The surface that the binder covers on Protein GrpE, from unclassified Acidobacteriota, spans a helical face and the strands and loops beside it. The binder is a helical miniprotein of 63 residues. All structures and effects on binding described here come from computation, not from measurement.

Target sequence: MAEKRPAKDRELDPPPSEEATGGLADLLETDEAPPPDPATQRARLAEDRLNEVLEAYRQLKTENETFRDRTSRNVERRFEGRHERLLLKFIDIMDNLDRALEAAQVNFASPPLVEGLILVRTQLLQTLKEEGLERIPVLGLPFDPHVSEAVAIEPVTESEHHNVVVKELQRGWRLKDRIARPSRVVLGEYRDGAVAGEGRSGPGIAAEAPSRPAAEGEPSLEDIIARTEAEDAATTPPSSAESLLDGLLDDEEK

Starting binder: MSEFFKEYLKEFKKQGFEYPDLIEEIFEDIDESGKSEKDKKRAGKFLFKMAKKDPKEFFKLLQ

Co-folded model of the target and the binder:
């Protein structure tokens, strides 16, 4: 017999489990219930080793996936940080451009030059917007401490401007969904005329609180504003902020 | 852009303001801000009043 290896594992051969030569039949039963014969033992050891290798493989695979995820996140974070720093430098450039624009208008009064600079500024702003950087609109809106810092307060003559941003000293910027730089703003505080500071809100329409610019030509803006304020105060109908706006504009357009 | 901002912009042009593109830019920013419509109208009204009261300061705000 070529595979005669009766040896230790032979009795576990495919030959029928009832090699009923007395003890052999018992051995086969022992093989199934009691301690196994050598071949069965080697099969168990092989399965145990296979399971050990599979567990080690799974653990290594998990560790590798964790390492890849961490590494990928670190690379993204570095890139985003560099991109943000570059955009912040352009915000400073934008601020300086705005300052130069103001100086040009004050010193030169050259409409074509000012118009050209405004065009360049608008193009820069659009480029920054495409990168996800946007100005934070605050002028004329209620103060929002999440996006701006109030650094000063000015008296206002109209109660609707109380706690509203009346000046923006430094422009704020948002990058995508987070604040890149908060605005620095001046708030309005409604005060009684010259007696401002009367504790809480003493009303006192200080008709002359601000230095009065030479309000210009008379015609229409004054009428529009006065009418809008009267309608806001007297309002009737629901809710249409747009109807108040529409009414204002209709009055101006003859 | 909201209709009331378009009408405000039309009125700014009628007033003779020289740089309507700057005003339009500000109105677009406000319109996209996610603020309530009442807040947007309040801001537009404030900007109108400021332009009447101090045109030079208003030009600074457009920048």
């Amino acid at each position: 017999m070529a595979e005669k290896r009766p040896a230790k594992d032979r009795e576990l051969d495919p030959p029928p489990s009832e090699e009923a030569t007395g003890g052999l039949a018992d051995l086969l039963e022992t093989d199934e219930a009691p301690p196994p014969d050598p071949a069965t033992q080697r099969a168990r050891l092989a399965e145990d080793r296979l399971n050990e290798v599979l567990e080690a493989y799974r653990q290594l695979k998990t560790e590798n996936e964790t390492f890849r995820d961490r590494t990928s996140r670190n690379v993204e974070r570095r890139f985003e940080g560099r991109h943000e720093r570059l955009l912040l430098k352009f915000i400073d450039i934008m601020d300086n451009l705005d300052r130069a624009l103001e100086a040009a208008q004050v010193n030169f009064a050259s409409p074509p030059l000012v118009e050209g600079l405004i065009l360049v500024r608008t193009q820069l702003l659009q480029t920054l917007k495409e990168e996800g950087l946007e100005r934070i609109p605050v002028l004329g809106l209620p103060f929002d401490p999440h996006v701006s810092e109030a650094v000063a307060i000015e008296p206002v003559t109209e109660s609707e401007h109380h706690n509203v941003v009346v000046k923006e000293l430094q422009r704020g910027w948002r990058l995508k969904d987070r604040i890149a730089r908060p605005s620095r703003v001046v708030l309005g505080e409604y005060r009684d005329g010259a007696v401002a500071g009367e504790g809480r809100s003493g009303p006192g329409i200080a008709a002359e609180a601000p230095s009065r610019p030479a309000a210009e030509g008379e015609p229409s803006l004054e009428d529009i504003i006065a009418r809008t304020e009267a309608e806001d105060a007297a309002t009737t109908p629901p809710s249409s902020a747009e109807s108040l706006l529409d009414g204002l504009l209709d009055d101006e357009e003859k | 852009m909201s209709e009331f901002f378009k009408e405000y912009l039309k009125e700014f042009k009628k007033q003779g303001f020289e740089y309507p593109d700057l005003i339009e830019e500000i109105f677009e920013d406000i319109d996209e801000s996610g603020k309530s419509e009442k807040d947007k109208k309040r801001a537009g009204k404030f900007l109108f009043k400021m332009a009447k009261k101090d045109p030079k300061e208003f030009f600074k705000l457009l920048q």

Each round applies one or more swaps to the incumbent, the best design so far. Swapped positions belong to the binder, and the partners they contact belong to the target. The starting design cannot be placed on GrpE with confidence.

In round 1, D29→K in helix 2 and F46→K in helix 3 together lower predicted affinity. The pair adds positive charge while removing an acid and an aromatic ring. Neither the start nor the variant has a reliable pose, so contacts cannot explain the decline. The start remains the incumbent.

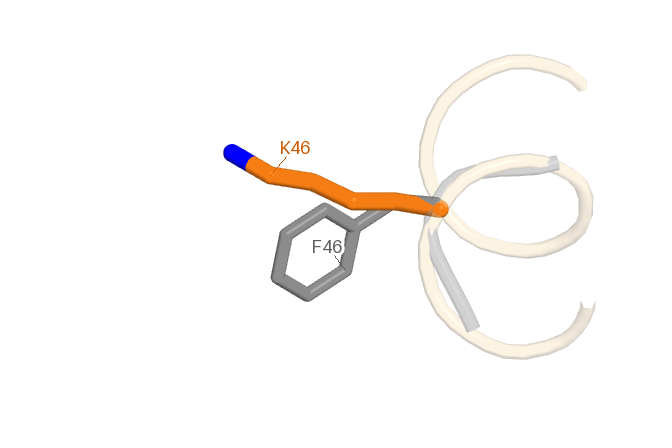
F46→K, with the old binder overlaid on the new pose and no target residue near enough to draw; close-ups show old side chains in gray, new ones in orange and target residues in blue. Each close-up shows one of several predicted models, with close polar atoms joined by dashes; a bond that most other predictions lack is treated as absent in the text.

Introduced in round 2, L61→Q in helix 4 is predicted to tighten binding greatly. The binder now adopts a defined pose, in which Q61 rests against target L139, K167 and E168 and hydrogen-bonds to the E168 backbone. Leucine has no polar group for such a bond, so the glutamine amide plausibly fixes the helix against this target strand. The swap is carried forward.

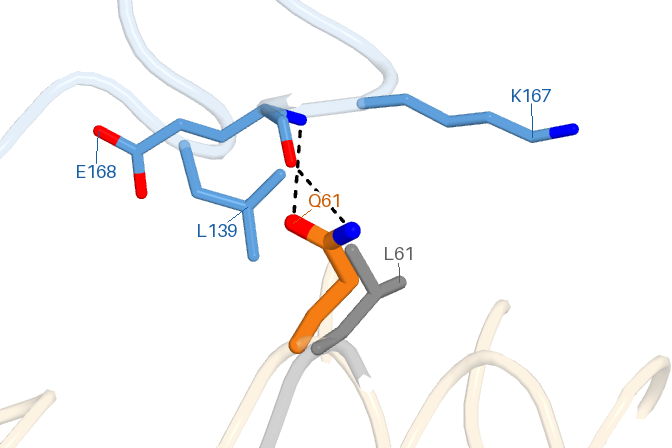
L61→Q beside target L139, K167 and E168.

In round 3, the F46→A form is computed to perform far worse than the incumbent. F46 lies against target L139, G140, H161 and V166, a largely nonpolar patch formed by loops and a strand. With only a methyl group in its place, the binder no longer docks reliably, which suggests that the ring is a principal anchor. F46 stays.

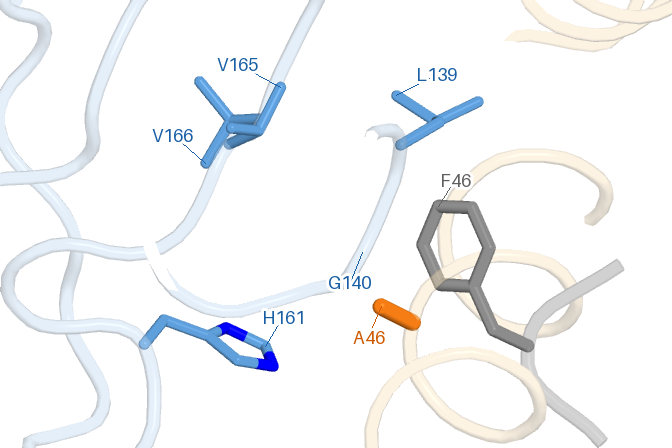
F46→A with target L139, G140, H161, V165 and V166.

Round 4 pairs K49→Y in helix 3 with E57→D in helix 4, and the prediction is strongly affinity-reducing. In the incumbent, K49 forms salt bridges with target E158 and E229, while E57 leans on target K167. The variant has no dependable pose. Tyrosine cannot replace the positive charge, and aspartate has less reach than glutamate, so either could be responsible. Neither is kept.

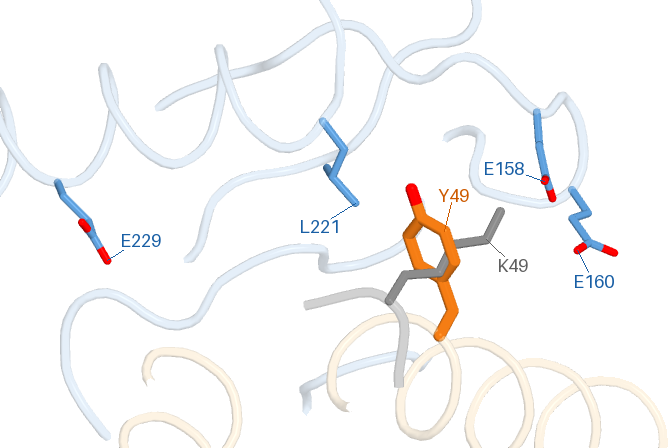
K49→Y with target E158, E160, L221 and E229.

In round 5, the D39→E variant's modelled grip is about as tight as before. Either acid at this helix 3 position sits against target P142, so the contact appears to tolerate an extra methylene. The pose moves and binder K35 loses its salt bridge to target D144, with little net effect. The incumbent keeps D39.

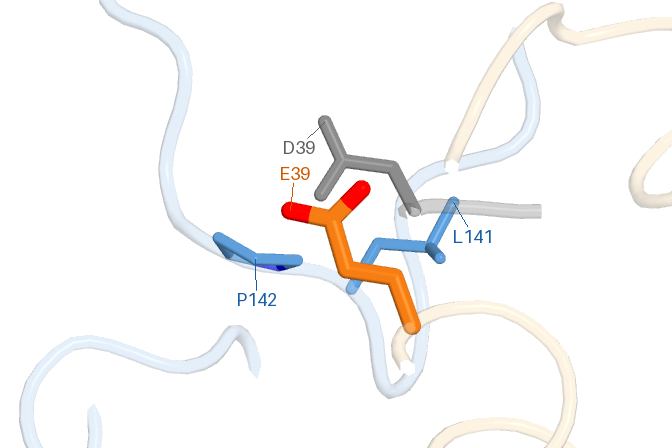
D39→E next to target L141 and P142.

In round 6, E11→L in helix 1 and S33→Y in helix 2 reduce computed affinity. E11 only grazes target A241, and L11 finds no lasting partner. Y33 turns serine's marginal contact with target P137 into firm packing and hydrogen-bonds to target D144. As the binder shifts, its R42 and Q61 gain contacts, while its K35 leaves target L141. These changes, mostly gains, do not explain the decline, and both swaps are dropped.

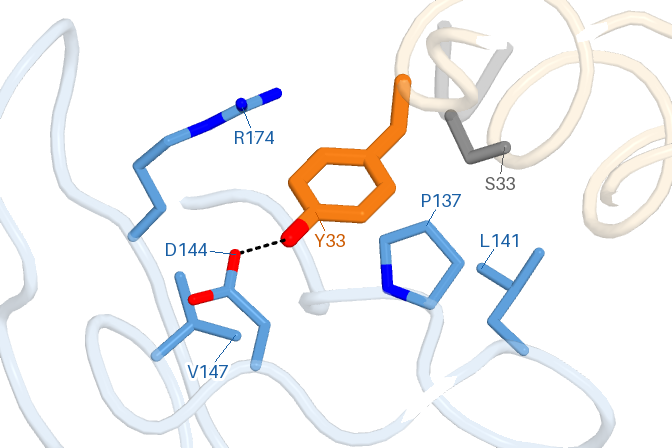
S33→Y among target P137, L141, D144, V147 and R174.

Built into the incumbent in round 7, Q63→L at the C-terminus tightens predicted binding. Glutamine touches target D98 and L101; leucine keeps both and extends to E102 and R121. Its backbone still hydrogen-bonds to target R121 and R171, though no longer to R135. A nonpolar side chain probably fits better against L101 and the aliphatic stems of the charged residues around it. L63 joins Q61 in the incumbent.

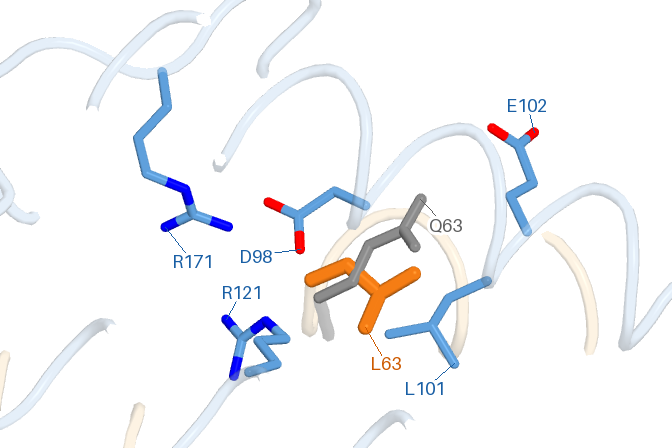
Q63→L with target D98, L101, E102, R121 and R171.

In round 8, the Q61→F form is expected to bind far more weakly than the incumbent. The ring contacts target L139, K167 and E168, and the residue's backbone bonds to target R171, but the hydrogen bond to the E168 backbone is gone. The pose changes, and binder E25 stops packing against target R135. Since leucine also fares poorly here, hydrophobic bulk seems no substitute for the amide. Q61 is retained.

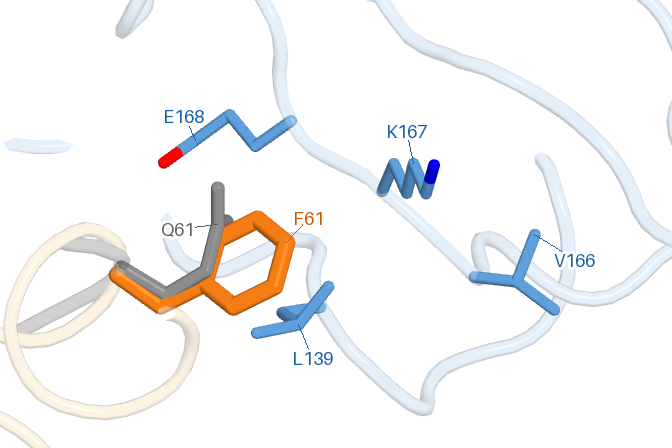
Q61→F near target L139, V166, K167 and E168, with the old binder overlaid on the new pose.

Round 9 combines Y19→H, in the loop before helix 2, with D21→Q in that helix, and the pair is modelled as affinity-enhancing. Y19 hydrogen-bonds to target Q105 and touches V114 and I118, while D21 has no stable partner. Afterwards, H19 and Q21 both hydrogen-bond to target E115 and lie against I118, and binder E25 gains a hydrogen bond to target T122. Offering donors to E115 while removing a nearby negative charge may explain the gain, although neither swap is isolated. Both are carried forward.

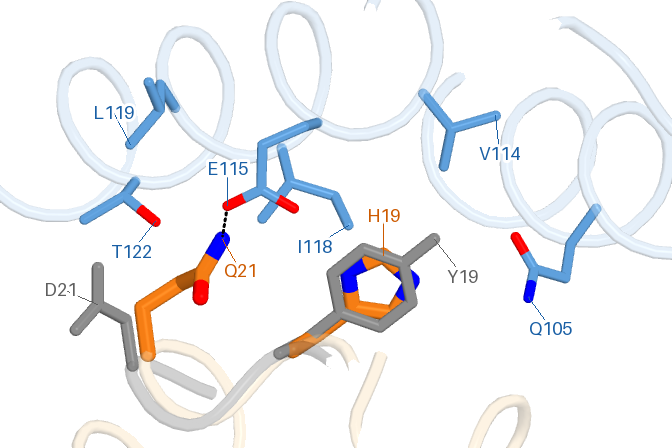
Y19→H and D21→Q with target Q105, V114, E115, I118, L119 and T122.

In round 10, the variant carrying F46→A and Q61→F has a far looser predicted grip. In a displaced pose, A46 meets target L221 and I225 instead of the patch around G140 and V166, and F61 keeps only target L139. Binder Q21, E25 and E32 also lose contacts. The result agrees with each swap's effect alone, and the incumbent stands.

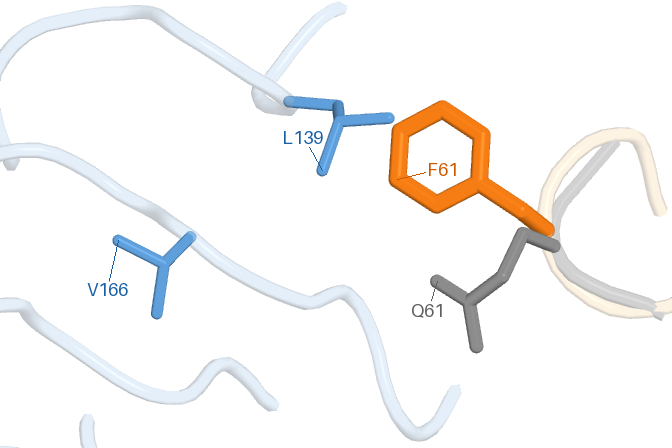
Q61→F beside target L139 and V166, with the old binder superposed on the new pose.

In round 11, A43→E in helix 3 and L63→G sharply lower predicted affinity. A43 fits against target G140 and L141; the larger, charged glutamate contacts P137 and L141 and bonds to the V138 backbone as the binder repositions. G63 gives up all of leucine's packing and retains only a backbone bond to target R171. Uncovering the L101 patch is a likely cost, but placing a charge against the nonpolar loop may also matter. Both swaps are discarded.

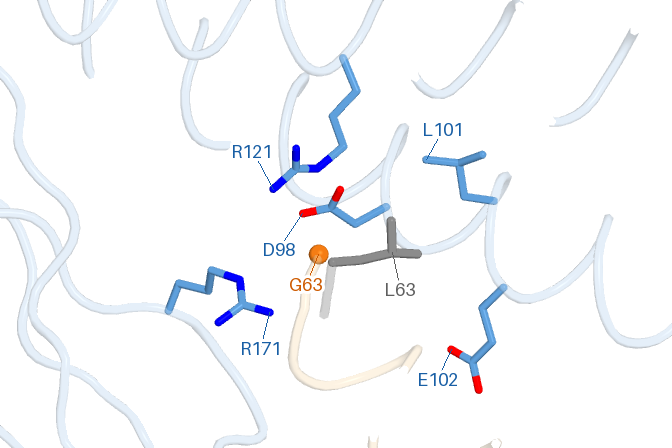
L63→G with target D98, L101, E102, R121 and R171.

Placed in helix 2 in round 12, E25→Y roughly preserves modelled binding. E25 forms salt bridges with target R121 and R135 and a hydrogen bond with T122, whereas tyrosine simply rests on target L125. Elsewhere, binder K60 gains a backbone bond to target R171, and binder D29 loses its bridge to R135. The new contacts may offset the losses, or these salt bridges may be worth little in competition with water. E25 remains.

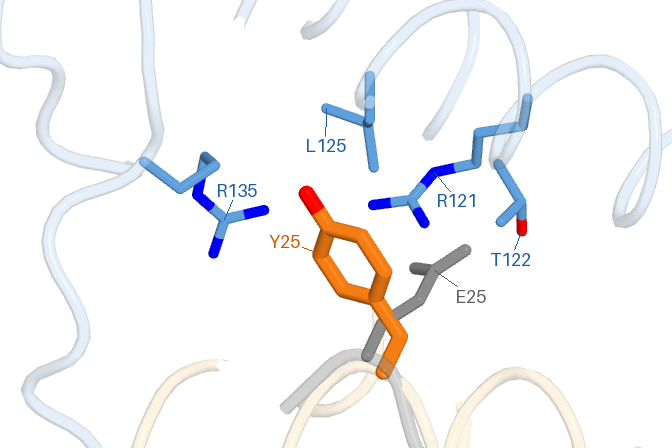
E25→Y with target R121, T122, L125 and R135.

In round 13, the form with Q61→M and L63→Y is predicted to perform worse than the incumbent. Methionine keeps target L139 and makes a backbone bond to R171, but loses K167 and the hydrogen bond to E168. Y63 reaches target Q105 and I118 while giving up R121, and in the altered pose binder F59 leaves Q105. The missing amide fits the earlier results at position 61, though the bulkier terminus could contribute. Neither swap is adopted.

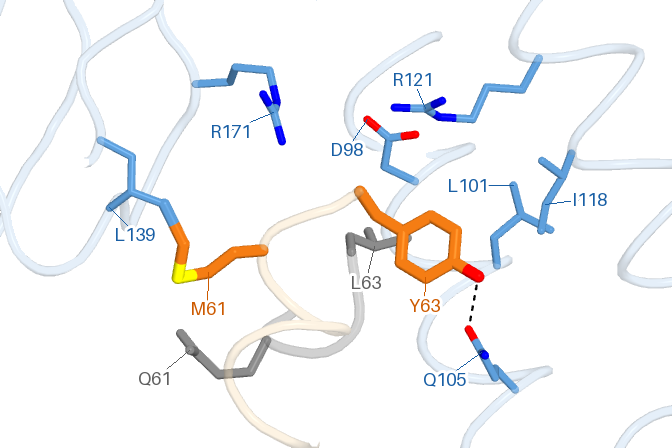
Q61→M and L63→Y with target D98, L101, Q105, I118, R121, L139 and R171.

Round 14 makes E25→L and E32→Y in helix 2, a combination computed to be strongly affinity-reducing. L25 gives up glutamate's polar contacts and only brushes target L119 and T122. Y32 trades a salt bridge with target K129, and an unfavorable closeness to E134, for packing on P137 and L141 and a bond to the L139 backbone. The binder moves, taking its H19 and Q21 off target I118. Because tyrosine is tolerated at position 25, loss of that charge alone is an unlikely cause. Both glutamates stay.

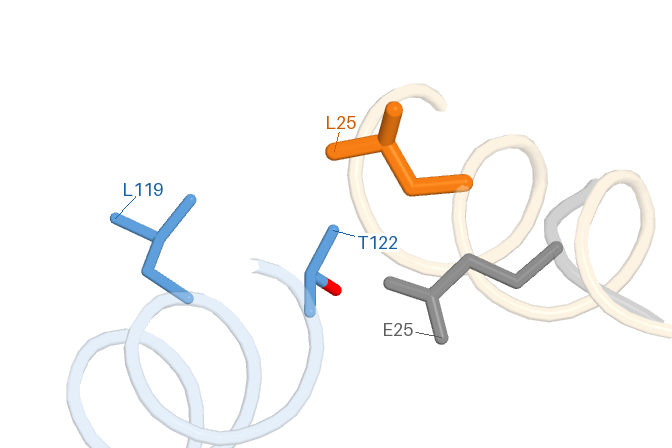
E25→L near target L119 and T122, with the old binder overlaid on the new pose.

In round 15, the variant with I26→Y in helix 2 and K35→Q in the following loop has a tighter predicted grip. I26 scarcely reaches target R135, whereas Y26 lies against P137 and L139 and hydrogen-bonds to the backbone of V138 and L139. Position 35 touches target L141 either way. Binder K60 gains a salt bridge to target E102 and a backbone bond to R171, while binder E25 loses its arginine bridges and binder Q21 its bond to target E115. Tyrosine's ring and hydroxyl seem well matched to a nonpolar loop with exposed backbone, but its share cannot be separated from that of Q35. Both enter the incumbent.

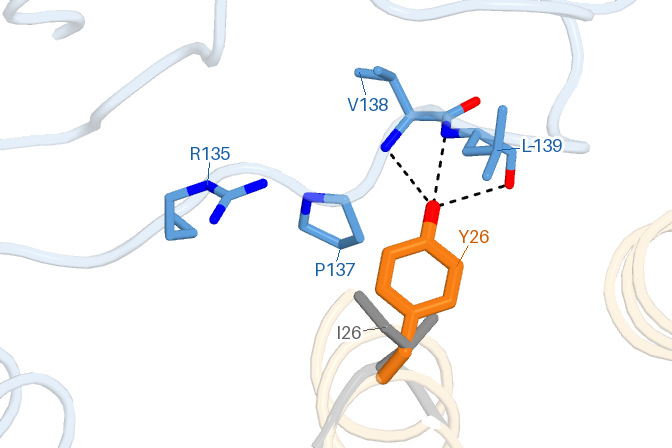
I26→Y with target R135, P137, V138 and L139.

In round 16, K60→N in helix 4 leaves predicted affinity essentially unchanged. Asparagine keeps the contact with target E102 and the backbone bond to R171, but cannot form the salt bridge. Binder E18 also loses its bond to target Q105, and binder L63 its contact with E102. The charge at position 60 thus appears dispensable, though the incumbent keeps K60.

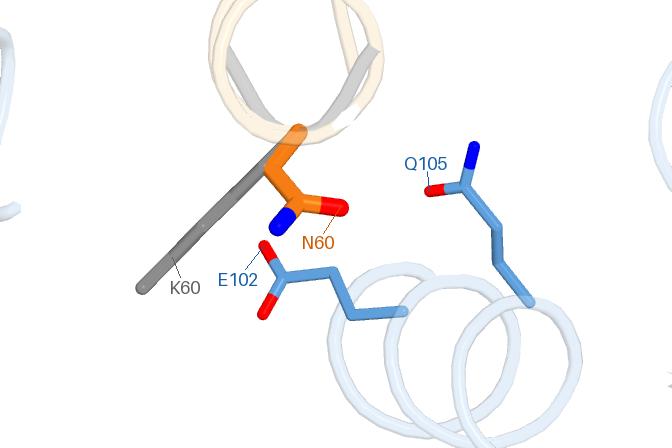
K60→N beside target E102 and Q105, with the old binder superposed on the new pose.

The best design overall is the one from round 15, carrying Y19→H, D21→Q, I26→Y, K35→Q, L61→Q and Q63→L. It has a confidently modelled interface and is predicted to bind far better than the start.

Final binder: MSEFFKEYLKEFKKQGFEHPQLIEEYFEDIDESGQSEKDKKRAGKFLFKMAKKDPKEFFKQLL

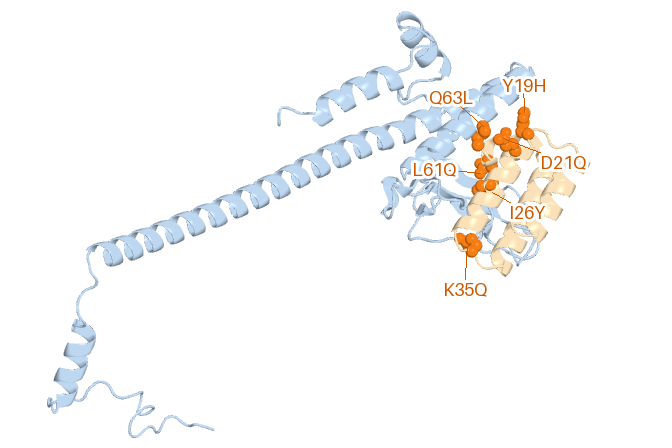
The whole final complex, with the target in pale blue, the binder in pale orange and side chains that differ from the start as orange spheres.

Against this target, the predictions most clearly favor an aromatic anchor at binder position 46 over target L139, G140, H161 and V166, a glutamine at 61 that bonds to the target E168 backbone, and a leucine at 63 against target L101. With less certainty, because the evidence comes from paired swaps, they favor a tyrosine at 26 along the target's P137–L139 loop, together with glutamine at 35, and hydrogen-bond donors at 19 and 21 near target E115. Paired swaps likewise support keeping a small residue at 43, a positive charge at 49 facing target E158, and an acid at 32 facing target K129.

The modelled interface tolerates tyrosine at binder position 25, glutamate at 39 and asparagine at 60, so not every salt bridge needs preserving. The predictions disfavor removing the ring at 46, replacing the amide at 61 with a hydrophobic group and, probably, stripping the side chain from 63.